Side-chain changes in a minibinder for a Vibrio ASCH domain

The target is an ASCH domain-containing protein from an unclassified Vibrio, and the sequence used here may be one domain of the full protein.

Target sequence: MKKYHQCYLERYLQTVAKDKPSDSNQVVAEYFCADEYNANTCAQLVLQGTKTATCSLYEAYALDKEELPECGRLTVVLNWDEEPVCIIETTEVTYLPFNQISPEFAYEEGEGDRSYAHWKKSHNEFFQSVCDELGLTWHEEQLIVCERFKRVYG

The site centres on a strand running from T91 to P97, together with loop residues D23, L68, E70, C71 and E141 and the helical Y58. The binder is an 87-residue minibinder.

Starting design: SEAARAQRAFVPGGLRLVERASRASGVKVTPAMSISREDGRLVLGLRLSAPDDAISPEHKREIREQIERFERAFPSARVVLLGPIRL

A model of the two together, with the target as the first chain:
Amino acid sequence: MKKYHQCYLERYLQTVAKDKPSDSNQVVAEYFCADEYNANTCAQLVLQGTKTATCSLYEAYALDKEELPECGRLTVVLNWDEEPVCIIETTEVTYLPFNQISPEFAYEEGEGDRSYAHWKKSHNEFFQSVCDELGLTWHEEQLIVCERFKRVYG
Amino acid sequence: SEAARAQRAFVPGGLRLVERASRASGVKVTPAMSISREDGRLVLGLRLSAPDDAISPEHKREIREQIERFERAFPSARVVLLGPIRL
């Protein structure tokens, strides 16, 4: 994590009670998605309270040797230029097949018109692209990591 | 912390239980797992998606024993079965 991301995080941590229990020691700084428009749009949706959830491909974590998200994880949400926008805390992590993800979760992702139909179409395209890059075969029964979160700073 | 260790152990353990249930029942058991906090306590939800009678009482006992061992190892966490299989 870059120094100015750490400084931003430390400002938040100074507002938190010293003895507050924590479910995780995970801290990351990252932007959403993989392009400037979506990264900046998603960061603003989070700041506005419209976006309170995100999801990712379970198998990608193993292939990229990344830790699975834990309840209590703090994320310094970045814009495309890697500037901090806010801090979120993961409050729930759910693992289920893509085709079992609920319309309620799709609404919480806050993207587009927030409908299930729009969410399912865009995420089928997204996960197809992810699987193509990783050499995997995409299918709607693949395990998805769904995170719910709250904005705690910014 | 115990909560962090519980979360790290739960996901692989849950996937193994789903695979074991699939072999025991002869049908595909789809995984659904959740990790959240309720009333200041870590709640670990597990759903085994197969008909309740698809798994023998013997295999249900084995699954129950694994859940009990997990709860003894992580007493600050609670494992909740979300159905439809009942143990």

The binder's first strand pairs with the target strand, with M33 and I35 making backbone hydrogen bonds to target Y95 and V93. Its first helix runs from target D23 past E70 to Y58. Every structure and binding outcome described here is computed, and none has been measured. Each candidate is made from, and compared with, the best design so far, called the incumbent. All changes are to the binder.

Introducing A3->F and R8->L into the first helix lowers the predicted affinity. F3 rests against target D23 as alanine did, but L8 only grazes target E70, giving up the arginine's salt bridge there and its hydrogen bond to target N25. Binder A4 and Q7 also lose their hydrogen bonds to D23. Hydrophobic side chains seem a poor match for this acidic patch, and the starting design remains the incumbent.

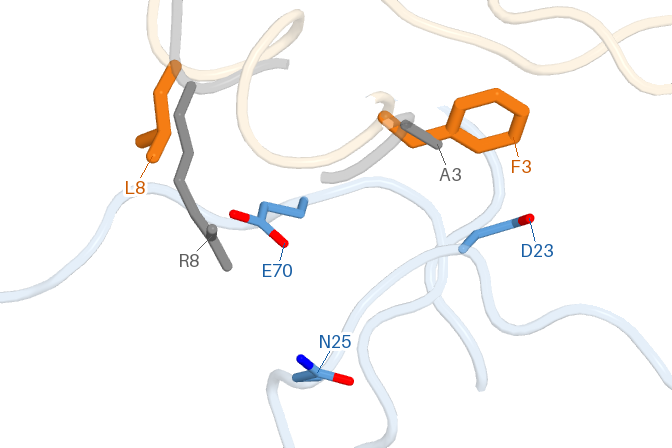
A3->F and R8->L beside target D23, N25 and E70, with old side chains in gray, new ones in orange and target residues in blue. Dashes in these pictures mark polar contacts in a single prediction; the text counts only contacts that most of the models share.

The variant with S1->N at the N-terminus and I35->P in the first strand is predicted to bind far worse. I35 lay against target C71 and paired with V93, whereas P35 touches target Y95 instead, and N1 has no stable contact. The pose shifts and the helix loses its hold on target D23. Proline has no amide hydrogen to donate, so disrupted strand pairing is a likely cause.

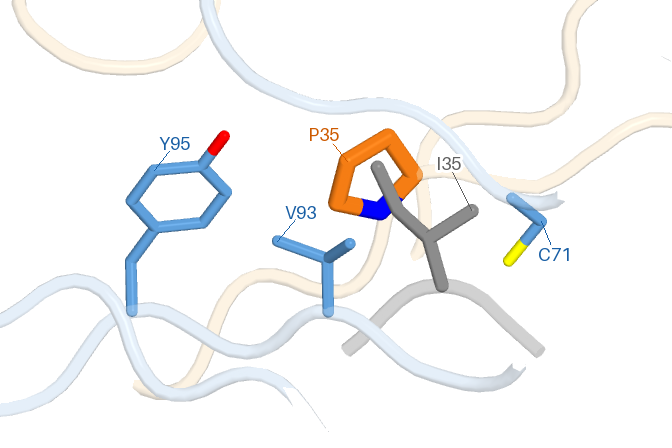
I35->P with target C71, V93 and Y95.

The candidate carrying A3->S and H59->D outperforms the incumbent in the prediction. S3 keeps the alanine's contact with target D23 and adds a hydrogen bond, as a small hydroxyl group beside an aspartate readily can. Position 59, in the second helix, has no lasting target contact in either form. The serine is the more visible explanation, although the two are not separated. Both changes are carried forward in the new incumbent.

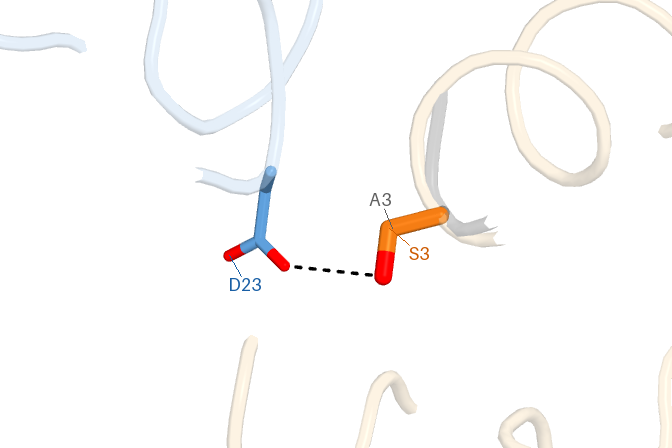
A3->S beside target D23.

If L15->Q and M33->K are introduced, binding is expected to weaken greatly. No reliable complex is predicted, so only the old contacts are informative: L15 in the first helix lay against target Y58, and M33 in the strand against target Y95. Polar or charged replacements probably serve these aromatic surfaces poorly.

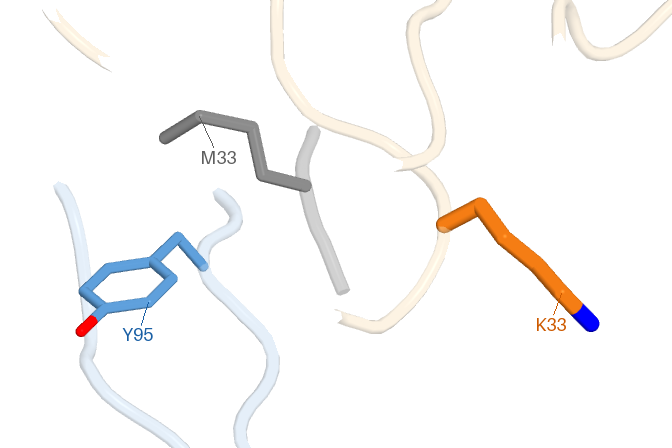
M33->K near target Y95, with the variant laid onto the earlier design's pose.

Introducing V11->Y in the first helix and R37->K in the strand sharply lowers the predicted affinity. Where valine touched target Y95, Y11 also reaches Y58 and L68, and K37 retains the salt bridge to target D23. The contacts do not explain the loss, but they show that touching more of the target need not improve a design.

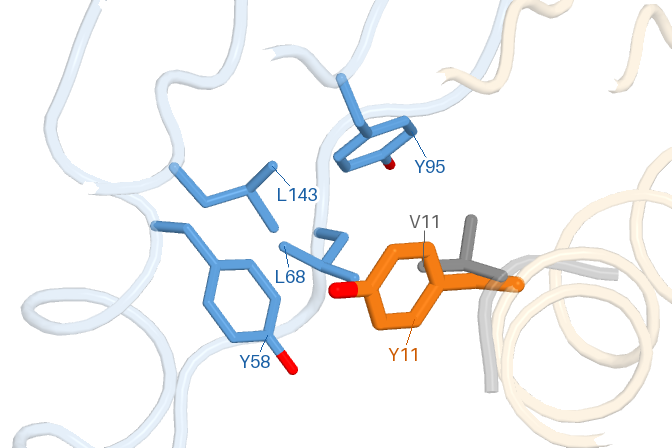
V11->Y among target Y58, L68, Y95 and L143.

The A32->L and R47->K variant is predicted to bind about as well as the incumbent. In the first strand, A32 grazed target Y95, and L32 only brushes T94, Y95 and L96. In the second strand, K47 loses the arginine's hydrogen bond to target Q100, which suggests that this bond is dispensable. Neither change is kept.

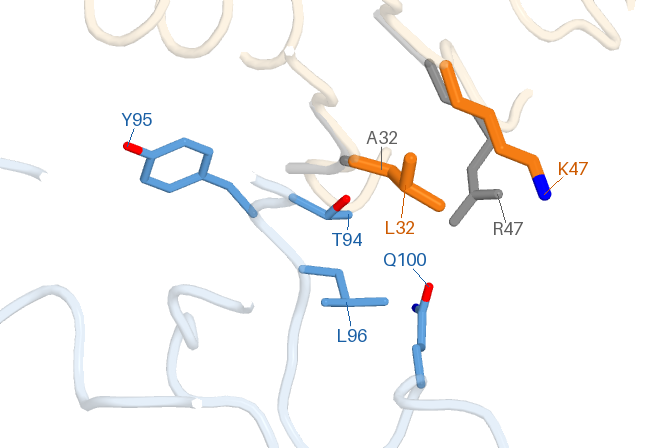
A32->L and R47->K with target T94, Y95, L96 and Q100.

The candidate with S1->Y and S3->R falls far below the incumbent in predicted binding, and the model cannot place it with confidence. S1 lightly touched target S22 and D23, while S3 was hydrogen-bonded to D23. Arginine complements that aspartate in charge, but may be too long for a position so close to the target. The tyrosine could also contribute.

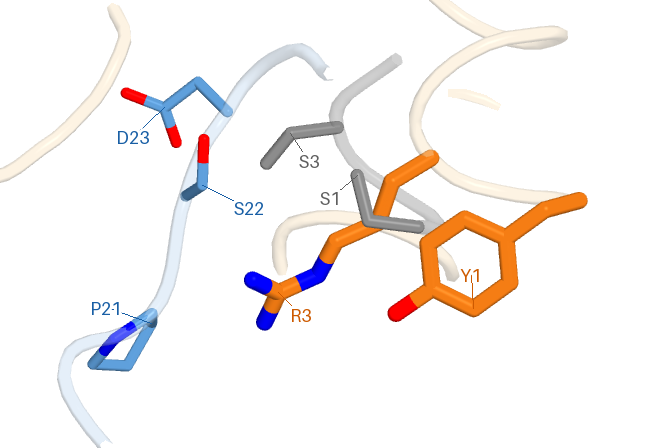
S3->R and S1->Y near target P21, S22 and D23.

If A32->L is combined with R37->K, binding is expected to weaken substantially. L32 now settles against target T94 and L96. K37 keeps the salt bridge to target D23, adds one to E89 and pairs with the backbone of T91, yet binder S3 and Q7 lose their hydrogen bonds to D23. Since A32->L was tolerated in another pairing and both K37 candidates fare badly, suspicion falls on the lysine. Arginine's broad guanidinium group may better support the arrangement around D23.

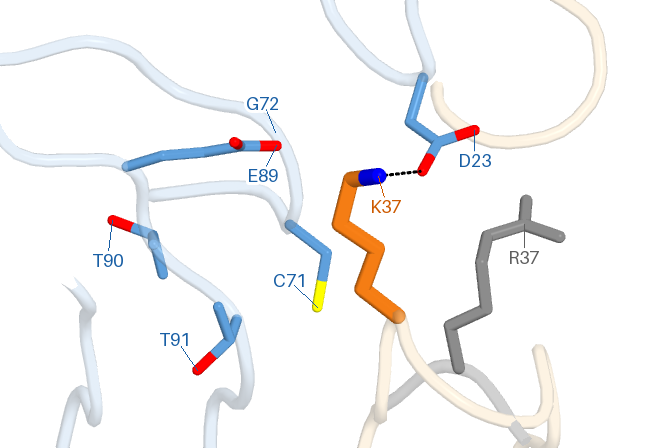
R37->K with target D23, C71, E89 and T91.

Introducing Q7->H in the first helix and P31->L in the loop before the strand greatly reduces the predicted affinity. The glutamine bridged the backbones of target D23 and C71, whereas histidine keeps only the C71 bond, and binder S3 and A4 lose their bonds to D23 too. L31 gives up the proline's contact with target L143 and merely skims Y95 to P97. Either the broken bridge or a looser loop could be responsible.

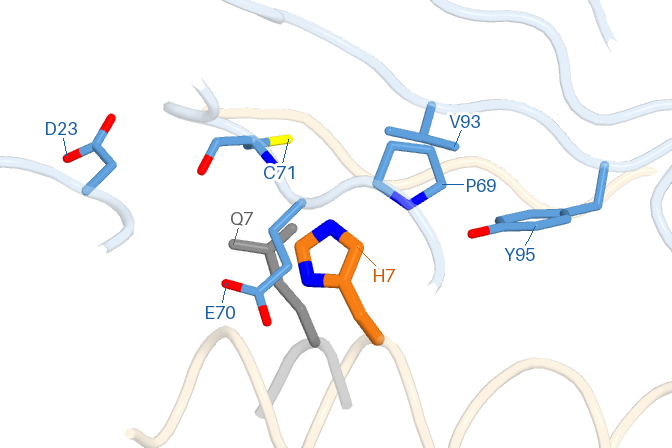
Q7->H with target D23, E70 and C71.

The S1->Y and R47->Y variant is predicted to bind worse. Y1 lies against target S24 and N25, beyond the serine's light touch on S22 and D23, while Y47 loses the bond to target Q100. Losing that bond was tolerated with lysine, so it is unlikely to be the whole explanation, and the contacts offer no clear alternative.

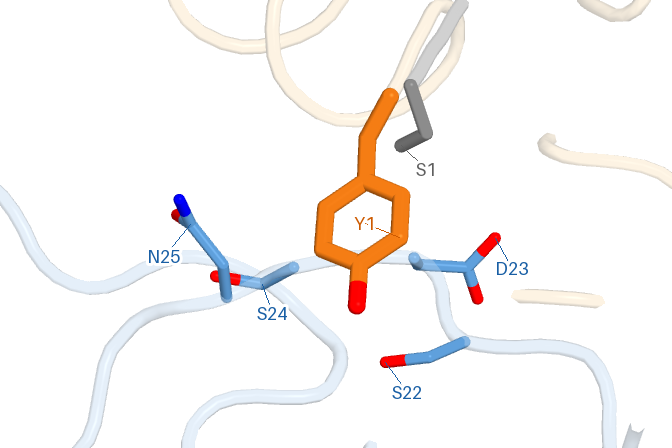
S1->Y beside target S22, D23, S24 and N25.

With Q7->Y and S36->H, the candidate underperforms the incumbent by a wide predicted margin. H36, in the strand, contacts target E92 as serine did. Y7 stays against target E70 and C71 but, like histidine, bonds to C71 without reaching D23, and binder S3 and A4 again lose their hold on that aspartate. The recurrence suggests that a rigid ring cannot reproduce the bridge made by glutamine's flexible amide.

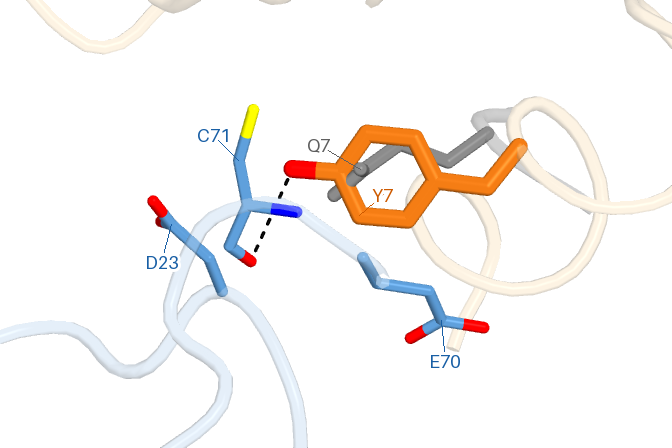
Q7->Y with target D23, E70 and C71.

If L15->Y and P31->H are introduced, predicted binding weakens drastically, and no dependable pose emerges. The leucine and proline lay against target Y58 and L143, respectively. Larger, more polar rings may not fit this hydrophobic patch, though their separate effects are unknown.

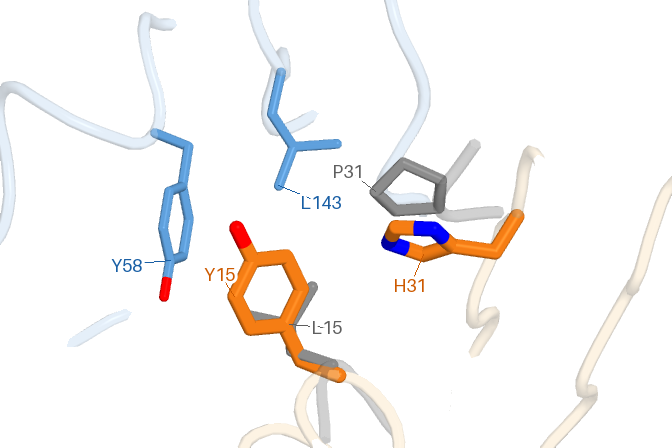
P31->H and L15->Y near target Y58 and L143, with the variant laid onto the earlier design's pose.

Introducing S1->A and L15->I lowers the predicted affinity. A1 loses the serine's faint contacts with target S22 and D23, and I15 still meets target Y58. So small a difference in contacts leaves the result unexplained, although beta-branched isoleucine generally suits a helix less well than leucine.

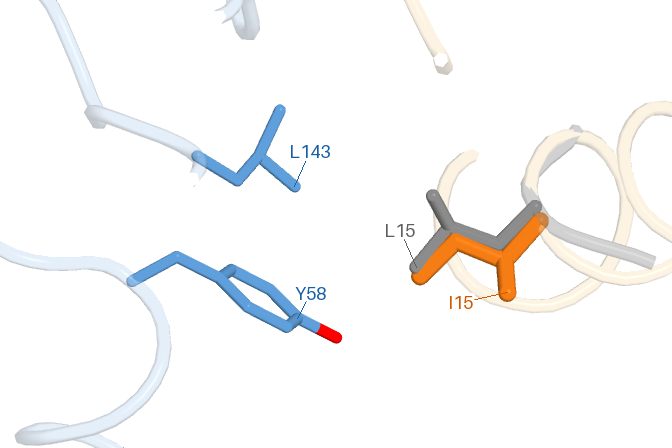
L15->I with target Y58 and L143.

The A32->Y and I35->T variant is predicted to bind much worse. Y32 makes fuller contact than alanine, lying on target T94 and L96. T35 preserves the backbone bond to target V93 but no longer reaches C71, and binder S3 and Q7 lose their bonds to target D23. Backbone pairing alone may be insufficient at position 35, where isoleucine also supplies hydrophobic bulk.

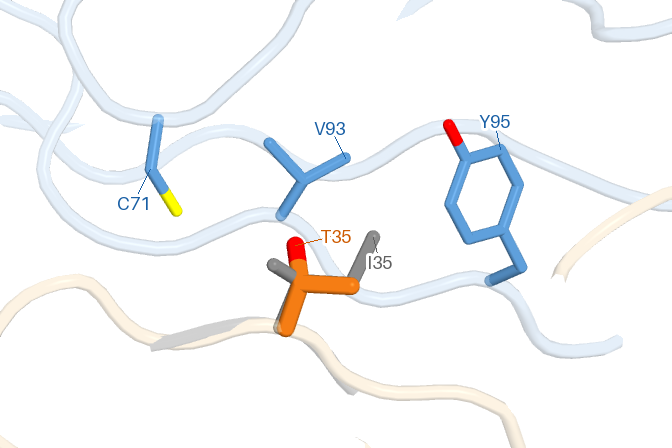
I35->T with target C71, V93 and Y95.

The candidate bearing A4->Y and R47->Q ranks far behind the incumbent in predicted binding. A4, in the first helix, made a backbone hydrogen bond to target D23, whereas Y4 loses it and only brushes target D23, S24, N25 and E70. Q47 makes no bond to target Q100, and binder I35 comes away from target C71. The tyrosine plausibly prevents the helix from approaching closely.

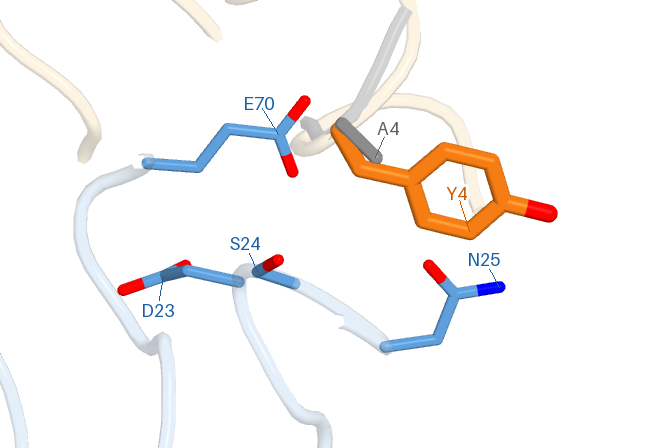
A4->Y near target D23, S24, N25 and E70.

If Q7->R and M33->L are introduced, binding is expected to weaken severely. The model finds no trustworthy placement, so new contacts cannot be assessed. Arginine may be too long for the glutamine's bridge between target D23 and C71, and branched leucine may fit target Y95 less well than flexible methionine.

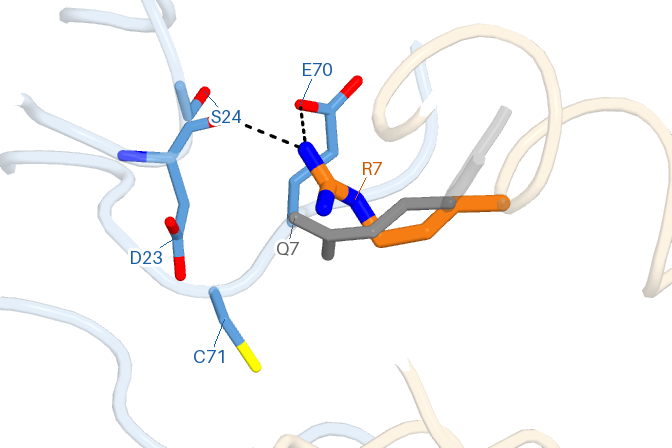
Q7->R with target D23, S24, E70 and C71.

Introducing V11->Y and L15->Y together causes a large fall in predicted affinity, again without a credible pose. The original residues sit a helical turn apart, against target Y95 and Y58. Each tyrosine has already appeared in a much poorer candidate, which is consistent with limited room on this face of the helix.

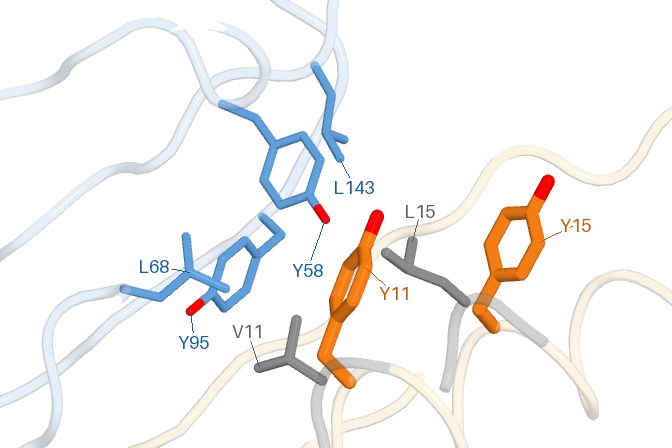
V11->Y and L15->Y with target Y58, L68, Y95 and L143.

The T30->A and S34->T variant is predicted to bind better. In the loop, A30 exchanges the threonine's hydrogen bond to target Q100 for a nonpolar contact with P97. In the strand, S34 only grazed target E92, V93 and T94, whereas T34 rests on E92 and hydrogen-bonds to T94. Threonine keeps a hydroxyl while favouring strand geometry, which may help, but the gain belongs to the pair. Both changes are kept.

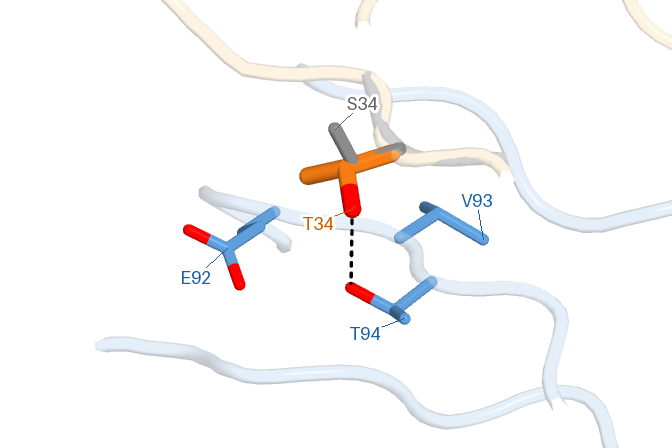
S34->T with target E92, V93 and T94.

The best design overall therefore carries A3->S, T30->A, S34->T and H59->D. It is predicted to bind better than the starting design, and its interface is modelled with confidence.

Final design: SESARAQRAFVPGGLRLVERASRASGVKVAPAMTISREDGRLVLGLRLSAPDDAISPEDKREIREQIERFERAFPSARVVLLGPIRL

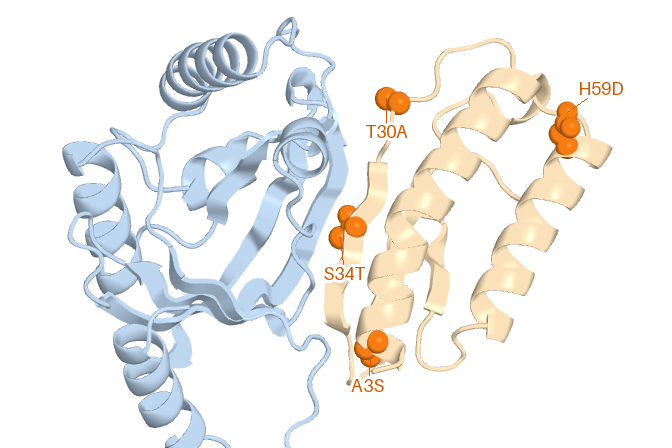
The final complex, with the target in pale blue, the binder in pale orange and side chains that differ from the start as orange spheres.

The predictions favour a binder that pairs with the target strand while holding its helix close to the loop around target D23. In the strand, they favour methionine at 33 against target Y95, threonine at 34 beside E92 and T94, and isoleucine at 35 against C71. Around target D23 they favour small residues at binder positions 3 and 4, with a hydroxyl at 3, and glutamine at 7 to bridge to C71. Arginines at 8 and 37 complement target E70 and D23, and K28 pairs with target E141, although it was never varied. Compact nonpolar residues suit the remaining surface, with binder V11, L15, A30 and P31 meeting target Y95, Y58, P97 and L143, respectively.

Because the changes come in pairs, these preferences are inferences. The predictions argue against proline or threonine at binder position 35, lysine at 37, bulky residues at 3 and 4, rings at 7, 11 and 15, and polar replacements against the target's tyrosines. Hydrogen bonds to target Q100 appear expendable, whereas added contacts elsewhere do not compensate in any candidate that loses hydrogen bonds to target D23.